The target is a DUF982 domain-containing protein from the Rhizobium/Agrobacterium group, and the binder is a nanobody.

Target sequence: MTDEKPWKRPLTIAIGSVKYVVKSARDAAWLLADKWPVLTGDAFVRALKACAAVMEGKRGGGHARQALIAAARDANLQIEG

Starting nanobody: QVQLVESGGGLVQPGGRLRLSCAASGFILRLTLAQWYRQSPGTERELVAAIMISTGRTDYGDSVKGRFTISRDNAKTTVYLEMNSLKPEDTATYYCSAVHGSPQYWGRGTQVTVSS

In silico complex, binder last:
């Protein structure tokens, strides 16, 4: 089973009319791949890579959380958490 | 290990069309962001188009929106860029890129020249 721990402080990201609670790099990767409003820009690409690095065991979970925040800000999305 | 090989470049007149292919070898491209970039001498590399291989979702750079289409084959081993209404400004080396896991992979590029 995955060794990834849930984040101590989950993020809530609003995309359209739906709010998504993101608790891990796995959640973040899925949100980026399935729901994200854009597939372009350096922040988006960096967030995908960061999530993968965490899931591969190469980085701590905070790495993906920080990258997701940056991608959300770049896409002008509302963030809570 | 991922290797990306572009093909389909060439010389075409303004208003013409070309189809570029990017063949991925060594794996099935699931959960992969595939991209086309282009670069002219003396300029920064420009993102042209992107596709999320698993879902088929696409996105485009503003300069090519409405003229270029990115797609993938059913086996998800080849990514295409259909280029229509080509302009001299589209002249560049076109590069295929894939984000598969944490690494990003690049092809060697294929030249597209739009000239009368």
């Amino acid at each position: 089973m995955t060794d990834e721990k849930p984040w101590k402080r989950p993020l809530t990201i609003a995309i359209g009319s739906v709010k998504y609670v993101v608790k891990s790099a796995r959640d973040a990767a899925w949100l980026l791949a399935d729901k994200w409003p854009v597939l372009t820009g350096d922040a988006f690409v960096r967030a995908l890579k960061a999530c993968a690095a965490v899931m591969e065991g190469k980085r701590g979970g905070g790495h993906a959380r920080q990258a997701l925040i940056a991608a959300a800000r770049d896409a002008n999305l509302q963030i809570e958490g | 290990q991922v290797q990306l090989v572009e093909s389909g470049g060439g010389l075409v007149q303004p208003g013409g069309r070309l189809r570029l292919s990017c063949a991925a070898s060594g794996f099935i491209l699931r959960l992969t962001l595939a991209q086309w970039y282009r670069q002219s001498p003396g300029t920064e590399r420009e993102l042209v188009a992107a596709i999320m291989i698993s879902t088929g979702r696409t996105d485009y750079g503003d300069s090519v929106k409405g003229r270029f289409t990115i797609s993938r084959d059913n086996a998800k081993t080849t990514v295409y860029l259909e280029m229509n209404s080509l302009k001299p400004e589209d002249t560049a080396t076109y590069y295929c890129s894939a984000v598969h896991g944490s690494p990003q992979y690049w092809g060697r590029g294929t030249q597209v020249t739009v000239s009368s």

The site spans the target's helical residues L32 to K35, a loop from W36 to T40, and a helical face from F44 to E56, with K58 just beyond. All structures and outcomes here are computed, so statements about binding describe predicted interface quality, untested by experiment.

Numbering runs sequentially along each chain, without an antibody scheme. Each trial makes replacements in the template, the best nanobody so far.

## Trial 1: L33G/S102N

In CDR1, L33 rests against the target's F44 and L48. In CDR3, S102 lies on target A52 and A53 and hydrogen-bonds to E56 and K58. What does L33G/S102N do?

Computed binding goes down sharply, and the nanobody cannot be placed reliably. Glycine removes a hydrophobic side chain and asparagine may crowd serine's niche; either could be responsible.

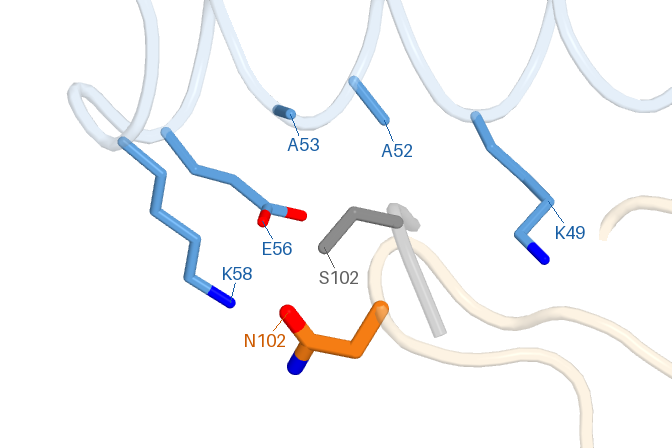
S102N overlaid on the earlier pose near target A52, E56 and K58, with the old side chain gray, the new one orange and target residues blue. These views use one predicted model apiece and draw its polar contacts as dashes; the text goes by what most predictions agree on, which may be fewer bonds.

## Trial 2: G101E/S102G

G101 in CDR3 grazes the target's K49, A52 and E56, next to the hydrogen bonds made by binder S102. How does G101E/S102G fare?

It ranks far lower. The pose shifts, leaving E101 brushing target R26 and G102 brushing target A29 and M55. Losing the serine hydroxyl and bringing a negative charge near target E56 may both dislodge the loop.

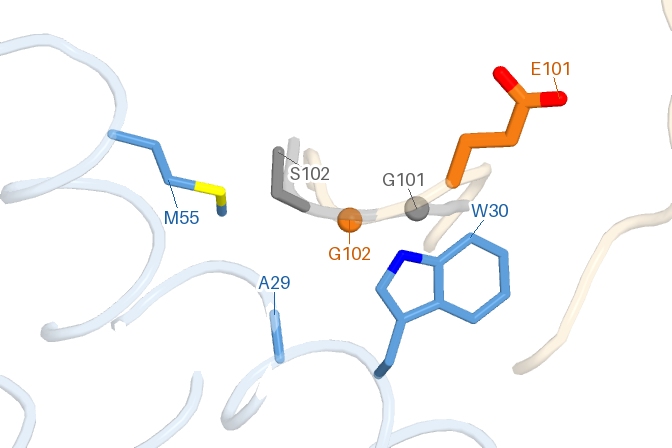
G101E/S102G, with the old binder overlaid on the new pose near target A29, W30 and M55.

## Trial 3: G101V

What if G101V alone replaces that lightly touching glycine?

Predicted binding is much weaker, with no dependable pose. Branched valine may need more room than is available, or disfavor a backbone shape that glycine allows.

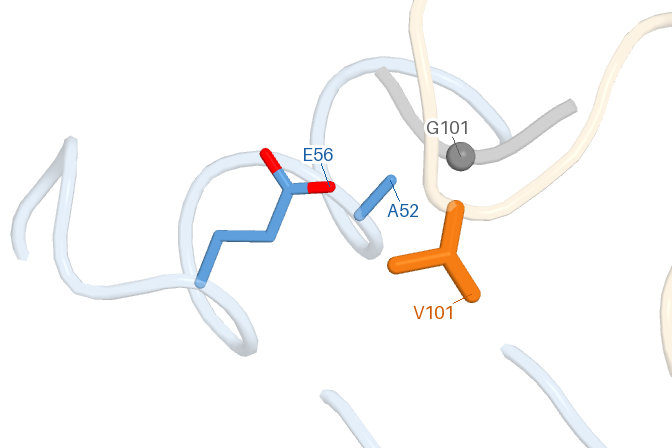
G101V beside target A52 and E56.

## Trial 4: T55N

T55 in CDR2 only skims the target's A33 and D34. What follows from T55N?

Predicted binding is improved, and this becomes the template. N55 hydrogen-bonds to the backbone of target A33, while binder M52 gains contact with target F44. Asparagine's amide probably reaches a backbone group that threonine's shorter side chain cannot.

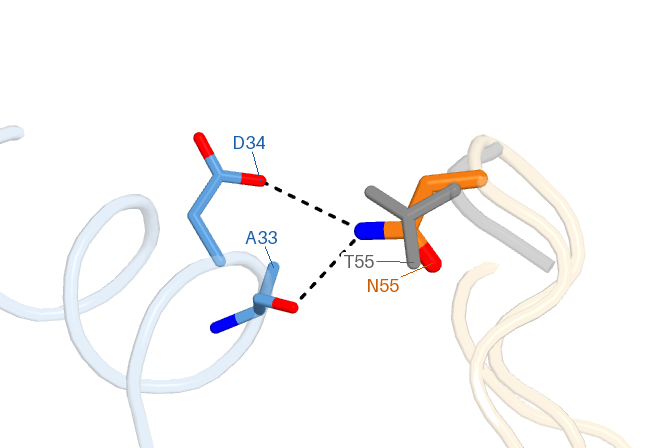
T55N beside target A33 and D34.

## Trial 5: G101H/Q104Y

G101 sits lightly by target A52 and E56, and Q104, also in CDR3, hydrogen-bonds to target K49. How does G101H/Q104Y compare?

Computed binding goes down steeply. H101 hydrogen-bonds to target E56, but Y104 hardly reaches target K49, the pose moves, and binder A50, M52 and S102 each lose some packing. The rings seem to disturb the wider fit.

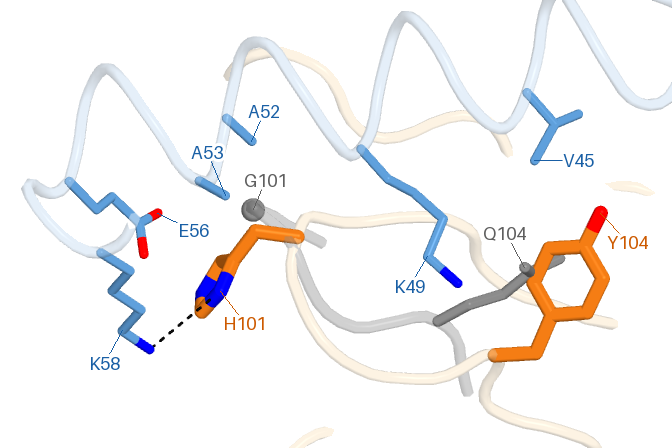
G101H/Q104Y near target V45, K49, E56 and K58.

## Trial 6: L33N/Q104E

With L33 on target F44 and L48, and Q104 bonded to target K49, what does L33N/Q104E bring?

It is predicted to diminish binding greatly. E104 forms a salt bridge with K49, but N33 retains only L48, and binder D59 loses its hydrogen bond to target T40. A polar amide on a hydrophobic patch may cost more than the charge pair returns.

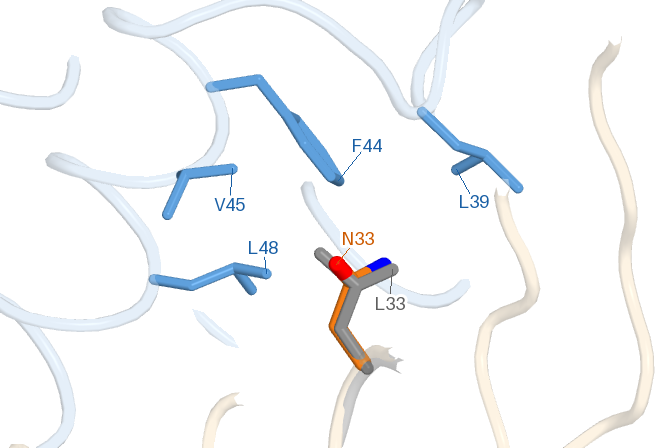
L33N near target L39, F44, V45 and L48.

## Trial 7: I28N

I28 in CDR1 has no lasting contact with the target. Does I28N matter?

Predicted binding is essentially unchanged, and the template stays. N28 makes no steady contact either, which probably explains the tolerance.

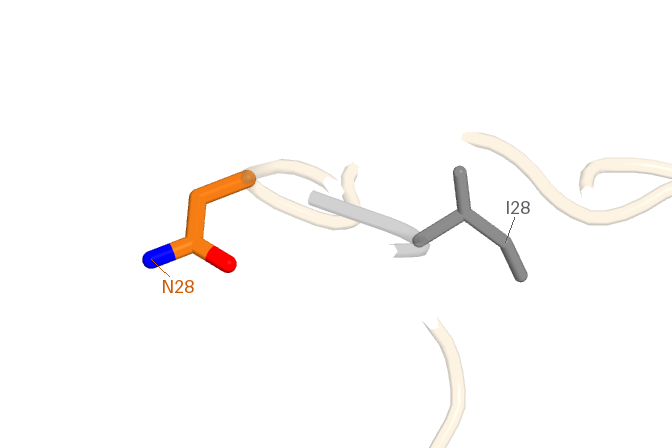
I28N, with the old binder overlaid on the new pose and no target residue close enough to draw.

## Trial 8: L33K

What happens when L33K alone changes the leucine facing target F44 and L48?

The design ranks far lower and has no reliable pose. Lysine's charge is costly to shield from water, so it likely suits this nonpolar patch poorly.

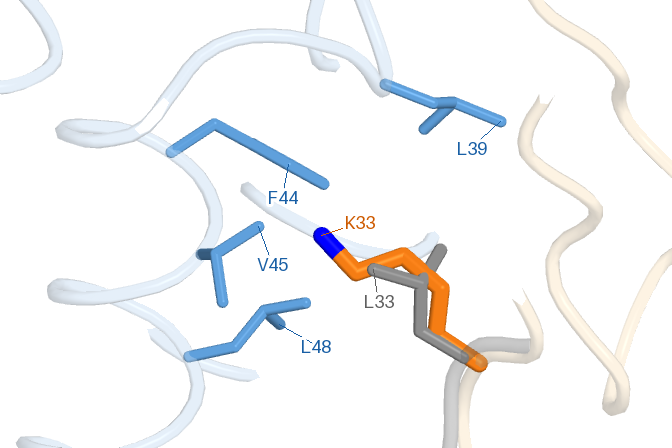
L33K overlaid on the earlier pose near target F44 and L48.

## Trial 9: T32S/L33I

T32 in CDR1 makes no steady contact, while its neighbor L33 meets target F44 and L48. How does the conservative pair T32S/L33I do?

Predicted binding is reduced. S32 stays free and I33 touches L48 without F44, although binder L31 picks up target A29. Isoleucine branches closer to the backbone and may fit less well, but its effect is not separated from that of T32S.

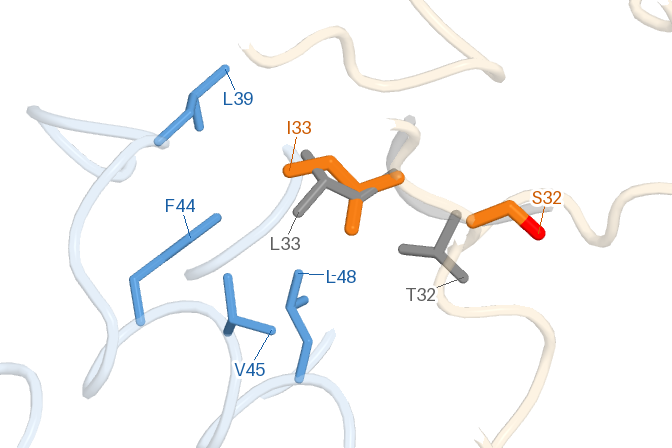
T32S/L33I near target F44, V45 and L48.

## Trial 10: L33I/Q35H/A50G/S102D

Q35 in CDR1 grazes target V45, and A50 in CDR2 rests on target L39. L33 covers the target's F44 and L48, and S102 bonds to its E56 and K58. What comes of L33I/Q35H/A50G/S102D?

Predicted binding is far weaker. I33 keeps both partners this time and H35 bonds to the target's L39 backbone, but G50 loses its packing and D102 makes only glancing contacts. Repulsion between aspartate and target E56 is one plausible cause.

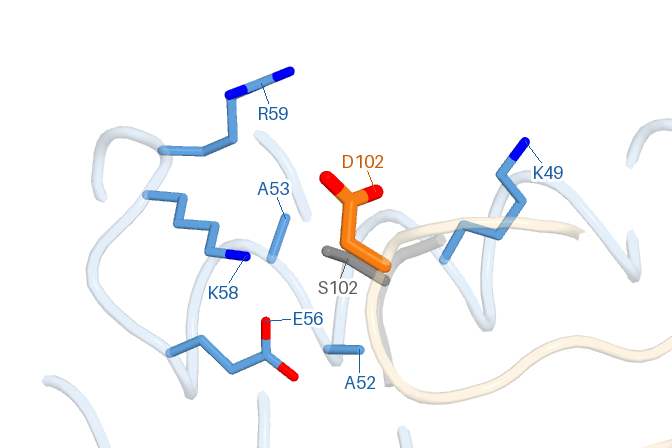
S102D near target A52, A53, E56 and K58.

## Trial 11: N55D/R57K/D59S/G101Y

CDR2 hydrogen-bonds to the target's backbone: N55 to A33, R57 to A33 and W36, and D59 to L39. G101 skims target A52 and E56. Where does N55D/R57K/D59S/G101Y rank?

It ranks far lower, and no trustworthy pose emerges. Lysine and serine may be unable to reproduce those bonds, though tyrosine at position 101 could be enough to upset the fit.

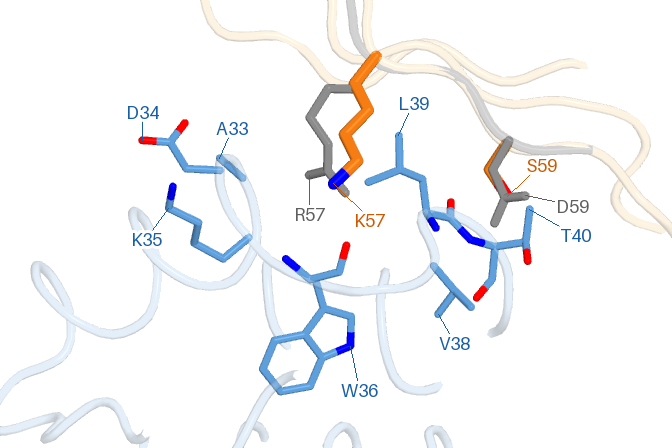
R57K and D59S overlaid on the earlier pose near target A33, W36, L39 and T40.

## Trial 12: L29I/M52I/S54N/H100A

M52 in CDR2 nestles among target A33, L39, F44 and L48. L29 in CDR1, S54 in CDR2 and H100 in CDR3 lack steady contacts. What is the effect of L29I/M52I/S54N/H100A?

Computed binding goes up, and all four replacements enter the template. I52 keeps methionine's partners except L48, and the other three still make no steady contact. Binder L33 adds target V45, while binder R57 gains a bond to the target's D34 backbone and packing against K35. The stiffer isoleucine may help seat CDR2, but no single replacement can be credited.

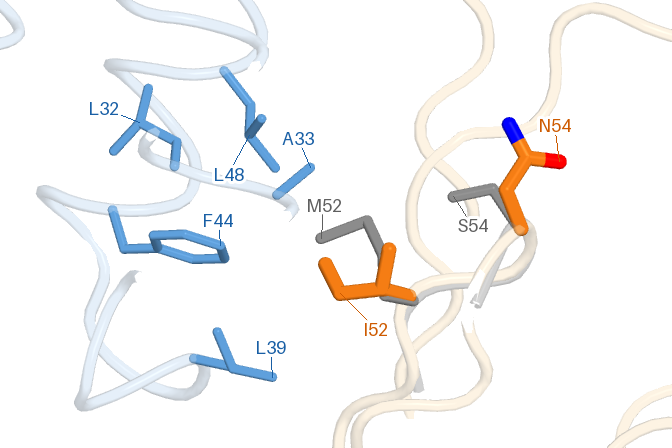
M52I and S54N with target A33, L39, F44 and L48.

## Trial 13: I28N/L31P

Neither I28 nor L31 in CDR1 touches the target consistently. What does I28N/L31P change?

The pair is predicted to boost binding and is carried forward. Neither new residue gains a steady partner, so contacts do not explain the result. Since I28N alone made little difference on an earlier template, proline may be helping by restricting the loop's shape.

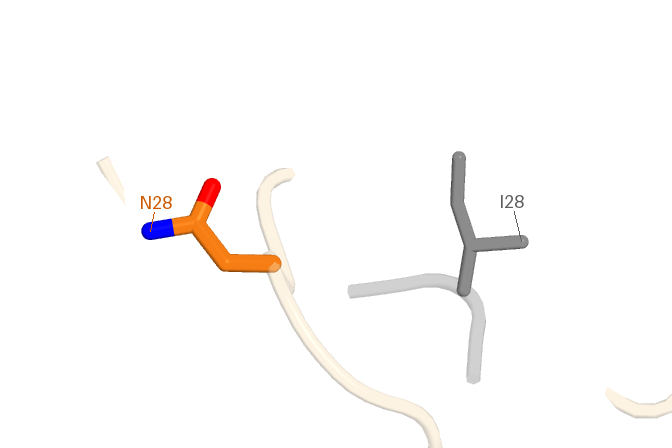
I28N, with the old binder laid onto the new pose and no target residue within drawing range.

## Trial 14: G101S/S102A

G101 brushes target A52 and E56, while S102 lies on target A52 and A53 and bonds to E56 and K58. How does G101S/S102A perform?

Predicted binding is greatly reduced. S101 touches as lightly as glycine did, A102 keeps only target A53, and binder Q104 loses its bond to target K49. The missing hydroxyl at 102 is a likely cause, though a side chain at 101 may contribute.

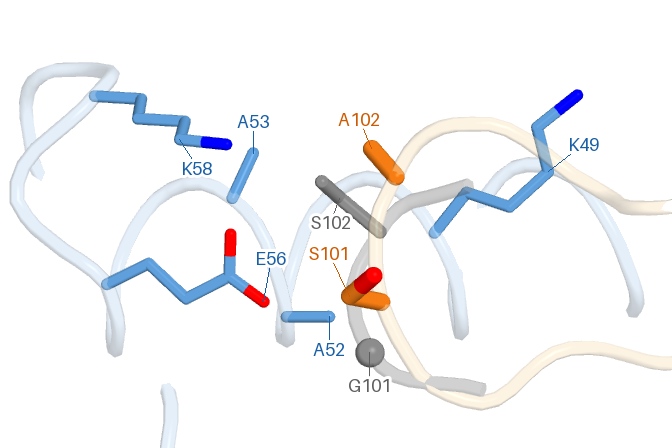
G101S/S102A near target K49, A53, E56 and K58.

## Trial 15: A50Y

The methyl group of binder A50 meets target L39. What does A50Y do there?

Computed binding goes down a long way. The pose shifts, with Y50 against target W30, and binder I52, R57 and D59 each lose a contact. The ring is probably too large for the space beside L39.

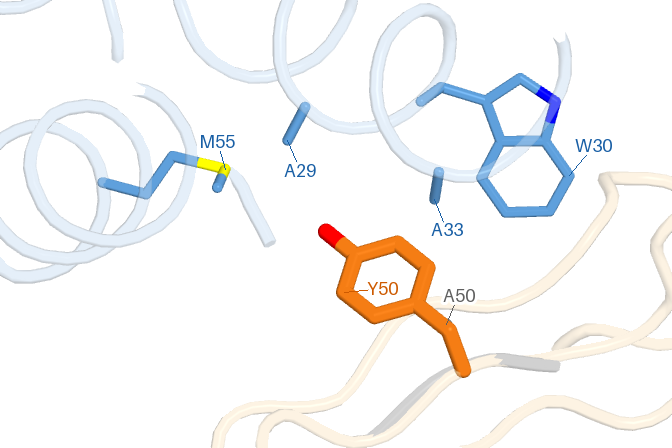
A50Y, with the old binder overlaid on the new pose near target A29, W30, A33 and M55.

## Trial 16: G101F

G101 still makes only faint contact with target A52 and E56. How does G101F compare?

It ranks much lower. F101 leans on E56, but binder V99 and Q104 lose their packing against target K49. As with valine, a side chain here seems to distort the seating of CDR3.

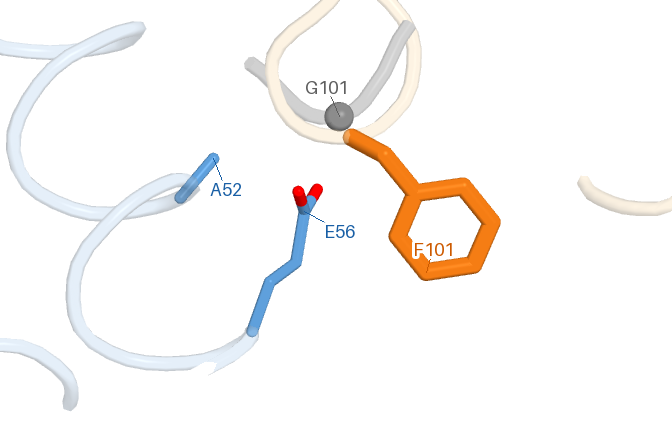
G101F beside target A52 and E56.

## Trial 17: L33Y/Q35F/A50L/I52K

Binder L33, A50 and I52 together cover target A33, L39, F44 and L48, while Q35 skims target V45. What results from L33Y/Q35F/A50L/I52K?

Predicted binding is much weaker, and the pose is uncertain. Added bulk and a charge in the hydrophobic center are both plausible causes.

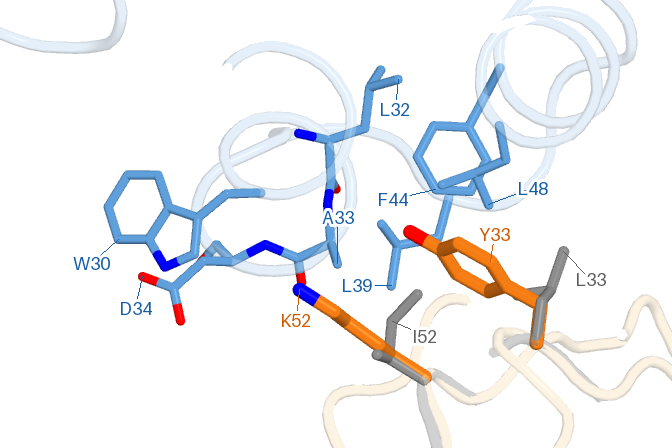
L33Y and I52K overlaid on the earlier pose near target A33, L39, F44 and L48.

## What the target wants

The best design is the template from trial 13, carrying I28N/L29I/L31P/M52I/S54N/T55N/H100A. It ranks far higher than the start, and its interface is predicted with confidence.

Final nanobody: QVQLVESGGGLVQPGGRLRLSCAASGFNIRPTLAQWYRQSPGTERELVAAIIINNGRTDYGDSVKGRFTISRDNAKTTVYLEMNSLKPEDTATYYCSAVAGSPQYWGRGTQVTVSS

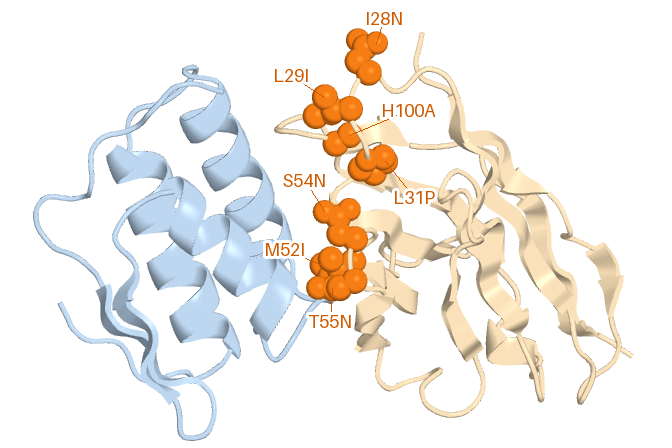
The final complex, with the target pale blue, the binder pale orange and side chains that differ from the start as orange spheres.

The predictions favor a closely fitted hydrophobic center: leucine at binder position 33 against target F44 and L48, small alanine at 50 against target L39, and a nonpolar residue such as isoleucine at 52.

Around it, they favor polar groups with suitable reach. Binder N55, R57 and D59 bond to the target's backbone at A33, W36 and L39. In CDR3, glycine is preferred at 101, serine at 102 bonds to target E56 and K58, and V99 and Q104 meet target K49.

The changes to avoid are polar or charged residues at 33, bulk at 50, any of the tested side chains at 101, and loss of serine at 102. A new hydrogen bond or salt bridge need not improve predicted binding when existing contacts suffer, whereas loop residues outside the interface can still offer computed gains.